Designing a minibinder against a Chitinophaga DUF5655 protein

An exposed loop leucine, flanked by both helices of the binder, marks this site on the DUF5655 domain-containing protein from an unclassified Chitinophaga. Around it lie a partly nonpolar strand surface, accessible backbone groups and several acidic side chains. All structures and binding effects described here are predicted by computation rather than measured in a laboratory.

Target sequence: MTTMNYIAENPQIAHFFAGKSEITKGLFNHFAAQFEKFGPLSFVSTKTMVAITAGDADSRRIAWVTQLGKNFVHVVFPFPELYPDNLCFVKMGQVPGSQQFNHHFRMYHNEDVNEEVKKYMQLAYTTIR

Starting binder: MPEKISAEELRKRVRFALGYILVALLFGEDPFEGQSPEEKIELARSLIERILRAIERFLEANQ

Backbone model:
Amino acid sequence: MTTMNYIAENPQIAHFFAGKSEITKGLFNHFAAQFEKFGPLSFVSTKTMVAITAGDADSRRIAWVTQLGKNFVHVVFPFPELYPDNLCFVKMGQVPGSQQFNHHFRMYHNEDVNEEVKKYMQLAYTTIR
Amino acid sequence: MPEKISAEELRKRVRFALGYILVALLFGEDPFEGQSPEEKIELARSLIERILRAIERFLEANQ
């Protein structure tokens, strides 16, 4: 359980969490808290999902919260290259016509943000432009 | 040069990766959703191969 409430602190994304379980809200708050250890983040509302930036709202978008499930949070890291040797991404694939490689992480428990996921959080913060 | 990790850390990573396959079997919130059955098989096989490779690298690093 985290003490940070990123949903309350970011009213521009609150509507995505309307009707979502306390489990799912807790997962998002934990994910955000762990990610912020690598530097300042902003949470930007798009039409269908939350974008996470490395800095202020106009900064580079380093992750996407694409689905808030009954008991999970789904996150995509849009790395500029493929990192196929991992134990944390359920799927990986190139966005057609681009050099963007989407790496999909689905979080069911706070502990799923392990040392490997934190490595990719740091990599996203430092390499995604 | 493969990253040297502890056996406990490897266990945690393998447990998480196997969890994706287990959750697919548990039904309602399938992490492979939106994929054809063939594509789901490929994703599961990829996870298994990544697990095997991680174990092999761990054994090499501890020779």

The binder has 63 residues, and every higher residue number below belongs to the target, including that leucine, L87. Each trial modifies the baseline, the best design so far, and is compared with it.

Trial 1. R50L and R53A replace two arginines in helix 2. R50 hydrogen-bonds to target N86 and the backbone of N86 and F89 while resting against M92; R53 forms a salt bridge with D85. The modelled interface deteriorates sharply, and the binder can no longer be placed reliably. Neither new side chain can make those polar bonds, a likely cause, though the two effects cannot be separated here.

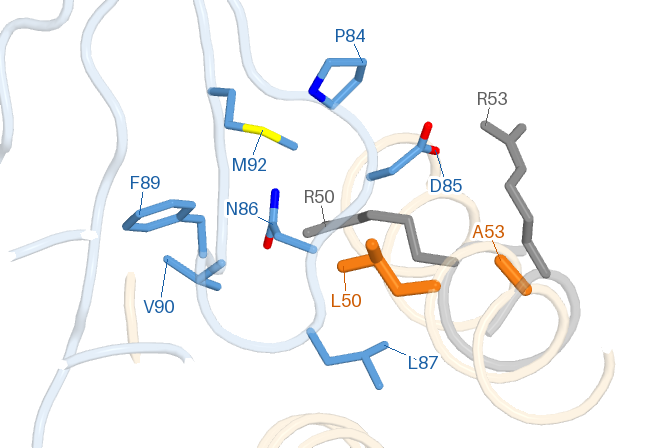
R50L and R53A overlaid on the baseline pose near target D85, N86, F89 and M92, with old side chains gray, new ones orange and target residues blue. The close-ups each come from a single predicted structure, whose polar contacts are dashed; the text goes by what most predictions agree on, which may be fewer bonds.

Trial 2. A17M enlarges a helix 1 alanine lying against target L87, and R53E reverses the charge facing D85. Predicted affinity decreases greatly. M17 reaches both L87 and C88, but the position 53 salt bridge disappears, as do binder Y20's hydrogen bonds to the target backbone. Crowding by methionine, repulsion between acids or both may be responsible.

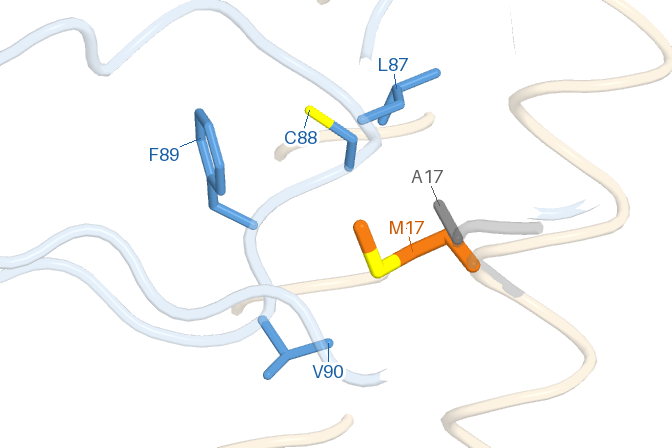
A17M beside target L87 and C88.

Trial 3. A54R puts a long, charged side chain where a helix 2 alanine meets target L87. The substitution is predicted to be deleterious. R54 still touches L87, but neighboring R53 loses its salt bridge to D85, suggesting that arginine does not fit here without disturbing its surroundings.

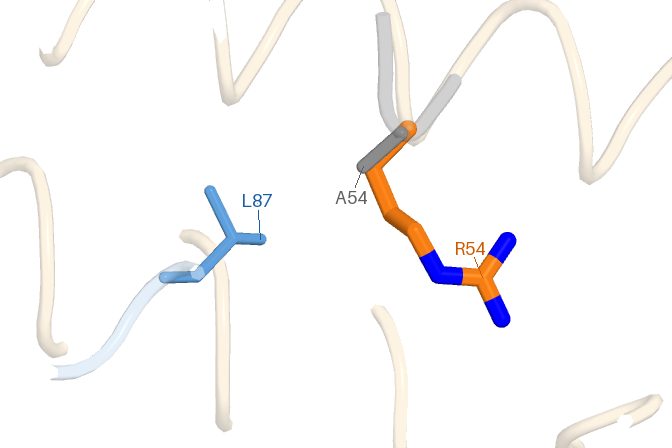
A54R beside target L87.

Trial 4. Y20W is paired with L47V. In helix 1, Y20 lies against target C88, V90, R106 and Y108 and hydrogen-bonds to the backbone of C88 and R106; L47, in helix 2, only grazes F89 and V90. The modelled interface deteriorates severely. W20 retains just the V90 contact, and V47 has no stable partner. Tryptophan's larger ring and lack of a hydroxyl offer a plausible explanation, although L47V may contribute.

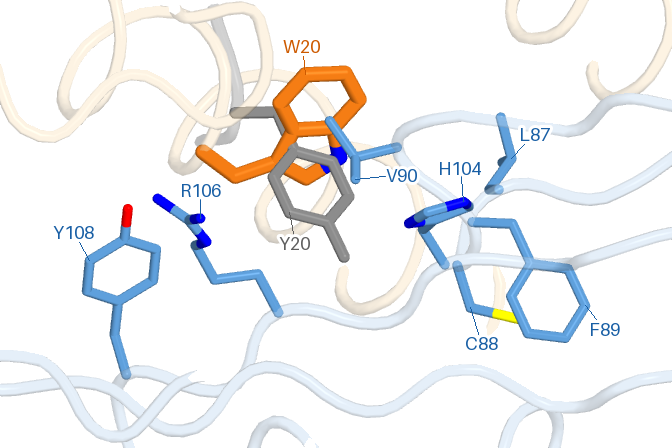
Y20W among target C88, V90, R106 and Y108.

Trial 5. E9K reverses a helix 1 charge that sits against the similarly negative target E115. Predicted affinity decreases. K9 does form a salt bridge with E115, while binder P31 loses contact with V90. These contacts do not readily explain the result, but an added charge pair evidently guarantees no gain.

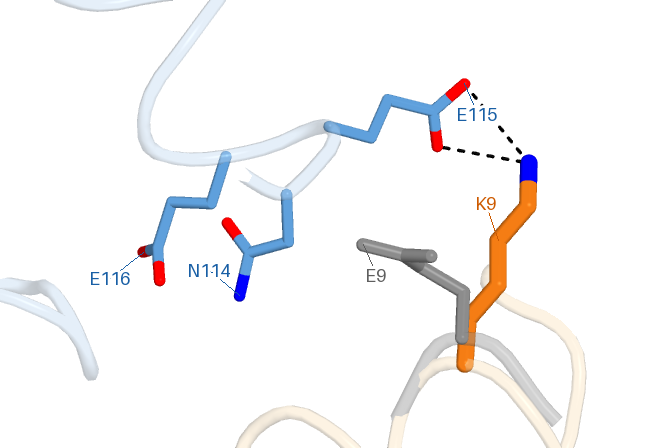
E9K near target N114, E115 and E116.

Trial 6. E9N and R13M remove two charges from helix 1. E9 touches target E115, while R13 lies along L87 and E116, near the positive K119. The combination is predicted to be strongly deleterious. M13 preserves the packing, but N9 disengages, and the binder's loop loses contacts with F72 and V90. Arginine's charge may suit this acidic patch, though neither substitution is tested alone.

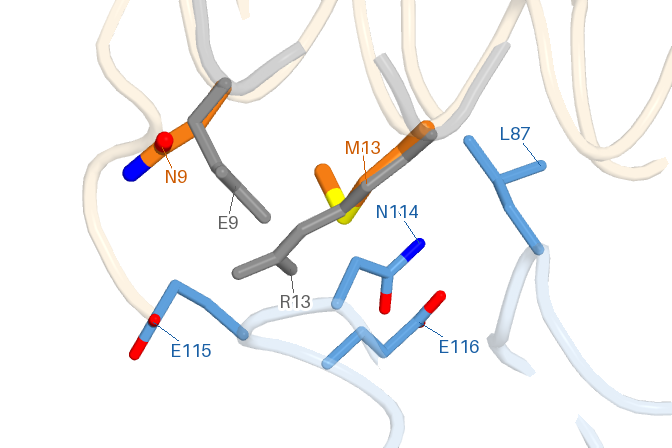
E9N and R13M near target L87, E115 and E116.

Trial 7. L10R and V14K place positive charges at two helix 1 positions that scarcely reach target L87. Predicted affinity decreases steeply, and no dependable bound arrangement emerges. With so little direct contact to lose, the original nonpolar residues may matter mainly for holding the binder's helices together.

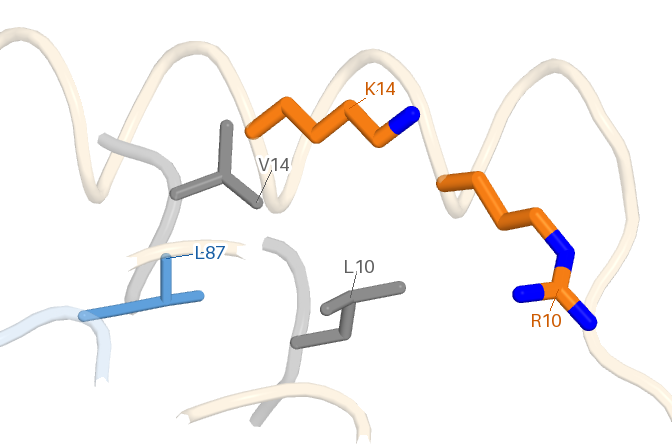
L10R and V14K overlaid on the baseline pose beside target L87.

Trial 8. R57H replaces a helix 2 arginine that forms a salt bridge with target D85. The change is predicted to be neutral and is not kept. H57 makes no lasting contact, so this bridge appears dispensable, perhaps because R53 also pairs with D85.

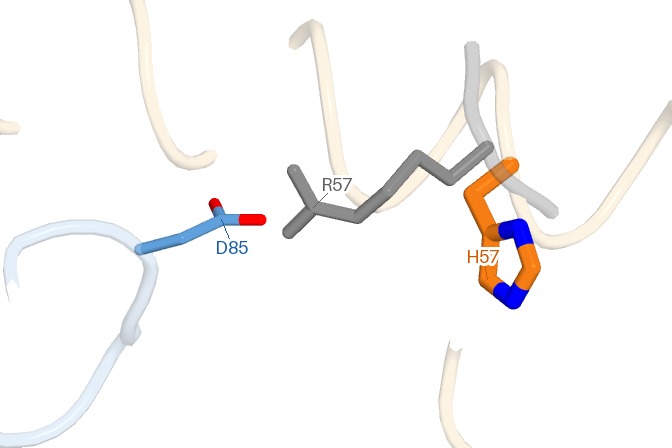
R57H beside target D85.

Trial 9. R50H changes only the arginine that bonds to target N86 and the F89 backbone and leans on M92. The modelled interface deteriorates drastically, leaving the binder's placement uncertain. Histidine probably lacks the reach and the array of hydrogen-bond donors needed to span this loop. Losing R50 could therefore be enough to explain trial 1.

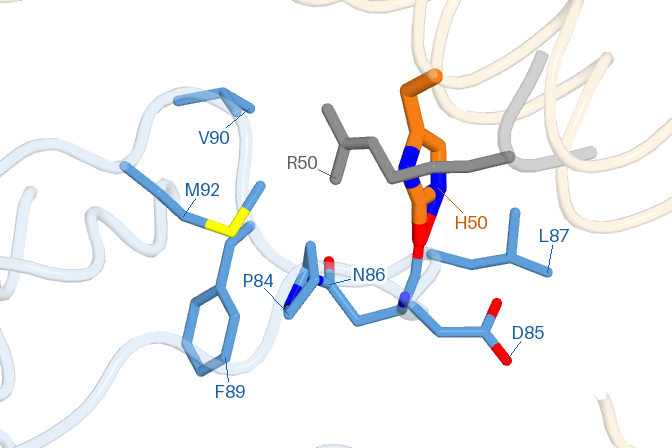
R50H near target N86, F89 and M92.

Trial 10. Y20E puts an acid in place of the ring that bonds to the backbone of target C88 and R106. Predicted affinity decreases. E20 touches only V90, and binder E33 loses its links to Q67 and R106. Since both glutamate and tryptophan forfeit the backbone bonds, the site seems to favor tyrosine's particular combination of ring and hydroxyl.

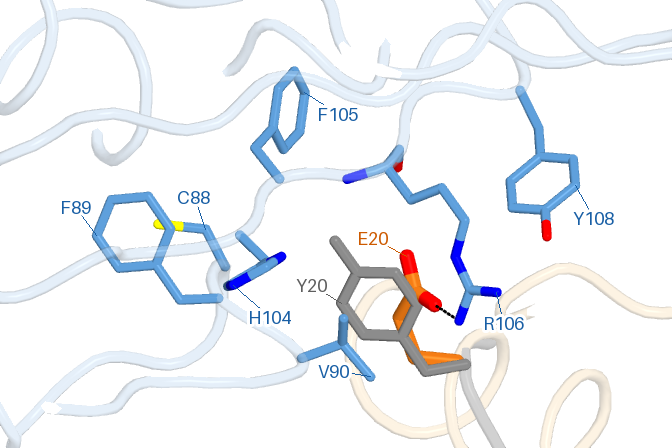
Y20E among target C88, V90, R106 and Y108.

Trial 11. V23L and D30E each add one carbon to a side chain. V23, in helix 1, contacts target Y108; D30, in the binder's loop, just brushes R106. The modelled interface improves, and both substitutions enter the baseline. L23 stays on Y108, while E30 settles against G69 and F72, hydrogen-bonds to the K70 backbone and bonds to R106 through its own backbone. The added reach may help seat the loop, but leucine could also account for the gain.

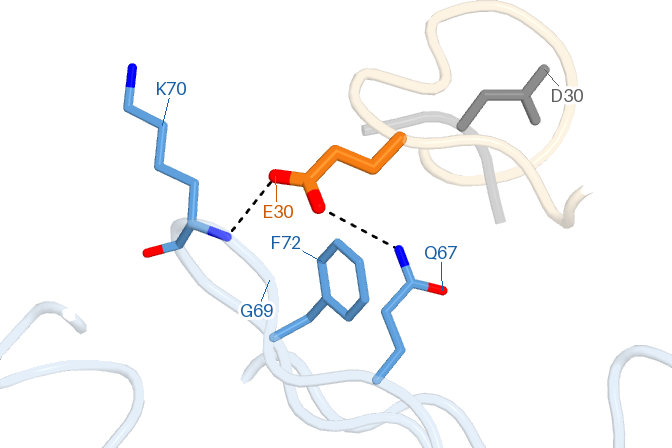
D30E near target G69, K70 and F72, with the earlier binder overlaid on the new pose.

Trial 12. F16Y adds a hydroxyl to the helix 1 ring lying against target C88, F105 and D112, and P31G replaces a loop proline in marginal contact with R106. Predicted affinity is essentially unchanged, so the baseline stands. Y16 hydrogen-bonds to the R106 backbone, and the G31 backbone also bonds to R106. However, Y20 loses its hold on C88 and F89, so gains and losses may cancel.

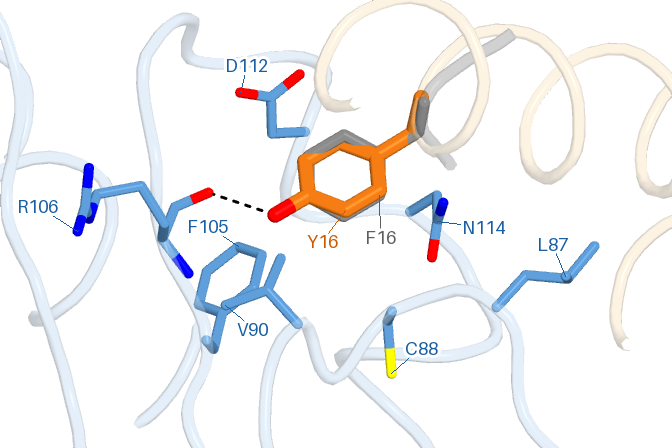
F16Y among target C88, F105, R106 and D112.

Trial 13. E30D shortens the loop residue that reaches target G69, K70 and F72, while L47T alters a leucine at the fringe of F89 and V90. Together they are predicted to be deleterious. D30 keeps only a glancing contact with R106, and T47 has no steady partner. Because L23 remains, the result fits a role for glutamate's length, although a small polar residue at position 47 could be costly too.

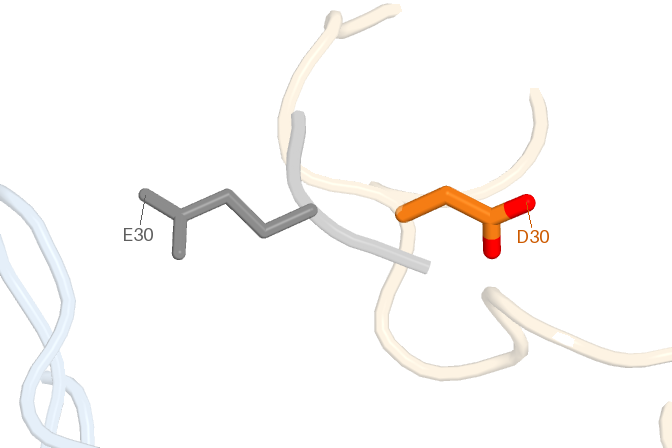
E30D with the earlier binder overlaid on the new pose and no target residue close enough to draw.

Trial 14. F16Y now accompanies R57Y, changing the ring on target C88, F105 and D112 and the arginine paired with D85. The modelled interface deteriorates greatly. Y16 again bonds to the R106 backbone as Y20 loses C88 and F89, and Y57 hardly reaches D85. Similar losses are tolerated separately in trials 8 and 12, so the large decline may reflect their combination, the bulk of Y57 or the absence of G31.

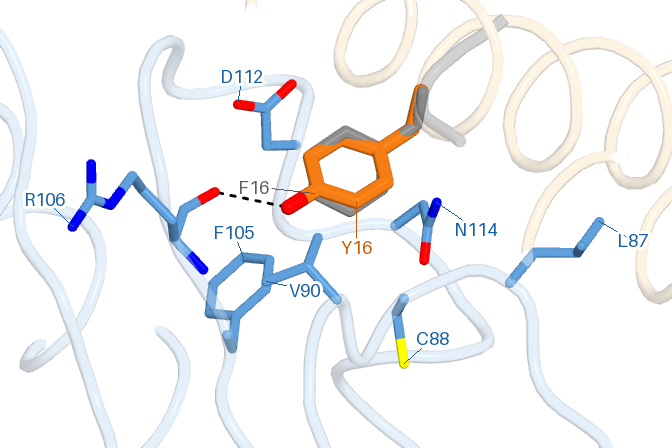
F16Y beside target C88, V90, F105 and R106.

Trial 15. L47R introduces arginine where leucine skims target F89 and V90. Predicted affinity decreases. R47 hydrogen-bonds to the backbone of both, but binder R13, Y20 and L43 lose their packing against L87, R106 and K91, respectively. The new bonds may come at the price of a poorer overall fit.

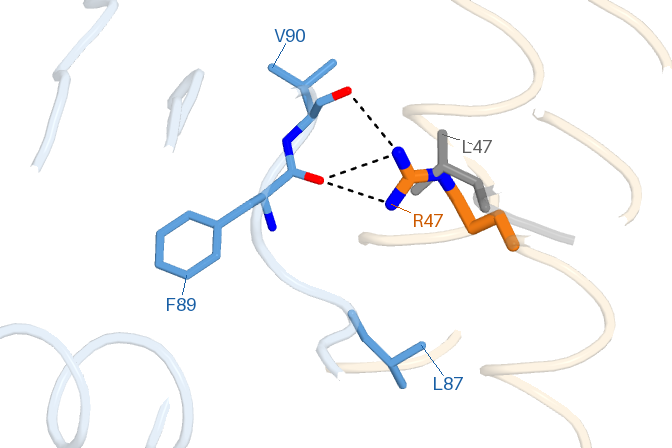
L47R near target L87, F89 and V90.

Trial 16. E9I replaces the glutamate next to target E115 with a branched nonpolar residue. The substitution is predicted to be neutral and is not carried forward. I9 makes no persistent contact, suggesting that the like-charge pairing it removes costs little overall.

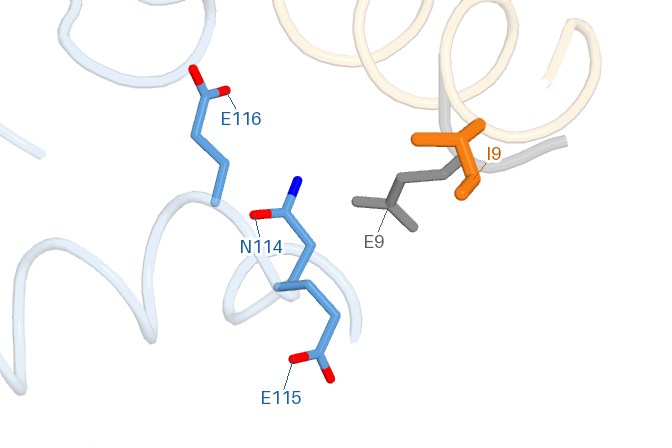
E9I near target N114, E115 and E116.

Trial 17. A54S adds a hydroxyl to the alanine against target L87. The modelled interface holds roughly steady, and the baseline keeps alanine. S54 preserves the contact, which, set beside the arginine result, suggests that small side chains suit this position.

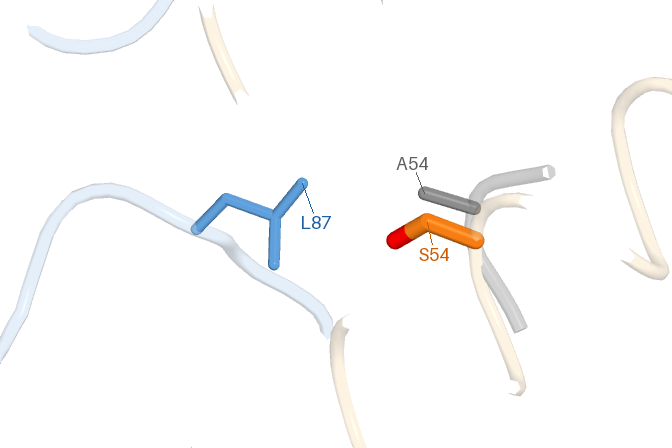
A54S beside target L87.

Trial 18. A24L enlarges a helix 1 alanine that only just reaches target Y108. The substitution is predicted to be beneficial and joins the baseline. L24 rests against V90, probably filling space over that nonpolar side chain that alanine leaves open.

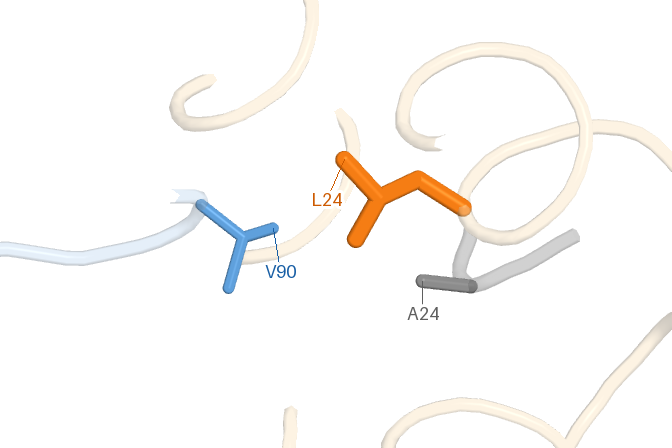
A24L beside target V90, with the earlier binder overlaid on the new pose.

The best design overall carries V23L, A24L and D30E. Its interface is modelled with confidence, and its predicted affinity exceeds that of the starting binder. The E30 contacts from trial 11 do not persist in this model, so that residue's contribution remains uncertain.

Final binder: MPEKISAEELRKRVRFALGYILLLLLFGEEPFEGQSPEEKIELARSLIERILRAIERFLEANQ

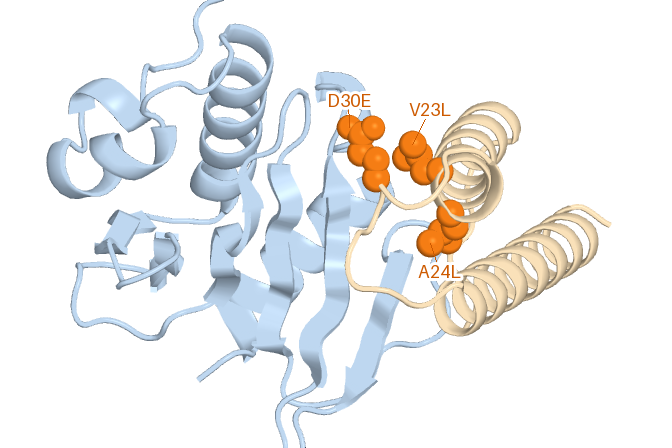
The final complex, with the target pale blue, the binder pale orange and the side chains from V23L, A24L and D30E as orange spheres.

The predictions favor a binder that engages the target's backbone through arginine at position 50, facing N86 and F89, and tyrosine at position 20, facing C88 and R106. Nonpolar packing surrounds these anchors: F16 on target C88 and F105, L23 on Y108 and L24 on V90, the last being the only gain traced to a single substitution. Target L87 appears best enclosed by R13, I51 and small residues at 54 and, less certainly, 17. Opposite D85, R53 seems worth keeping, whereas position 57 tolerates histidine.

The predictions disfavor replacing either anchor, placing arginine at 47 or 54, or charging positions 10 and 14 together. They also caution against lysine at 9, despite its salt bridge. On this target, a new polar bond has to be weighed against the packing and backbone bonds lost elsewhere.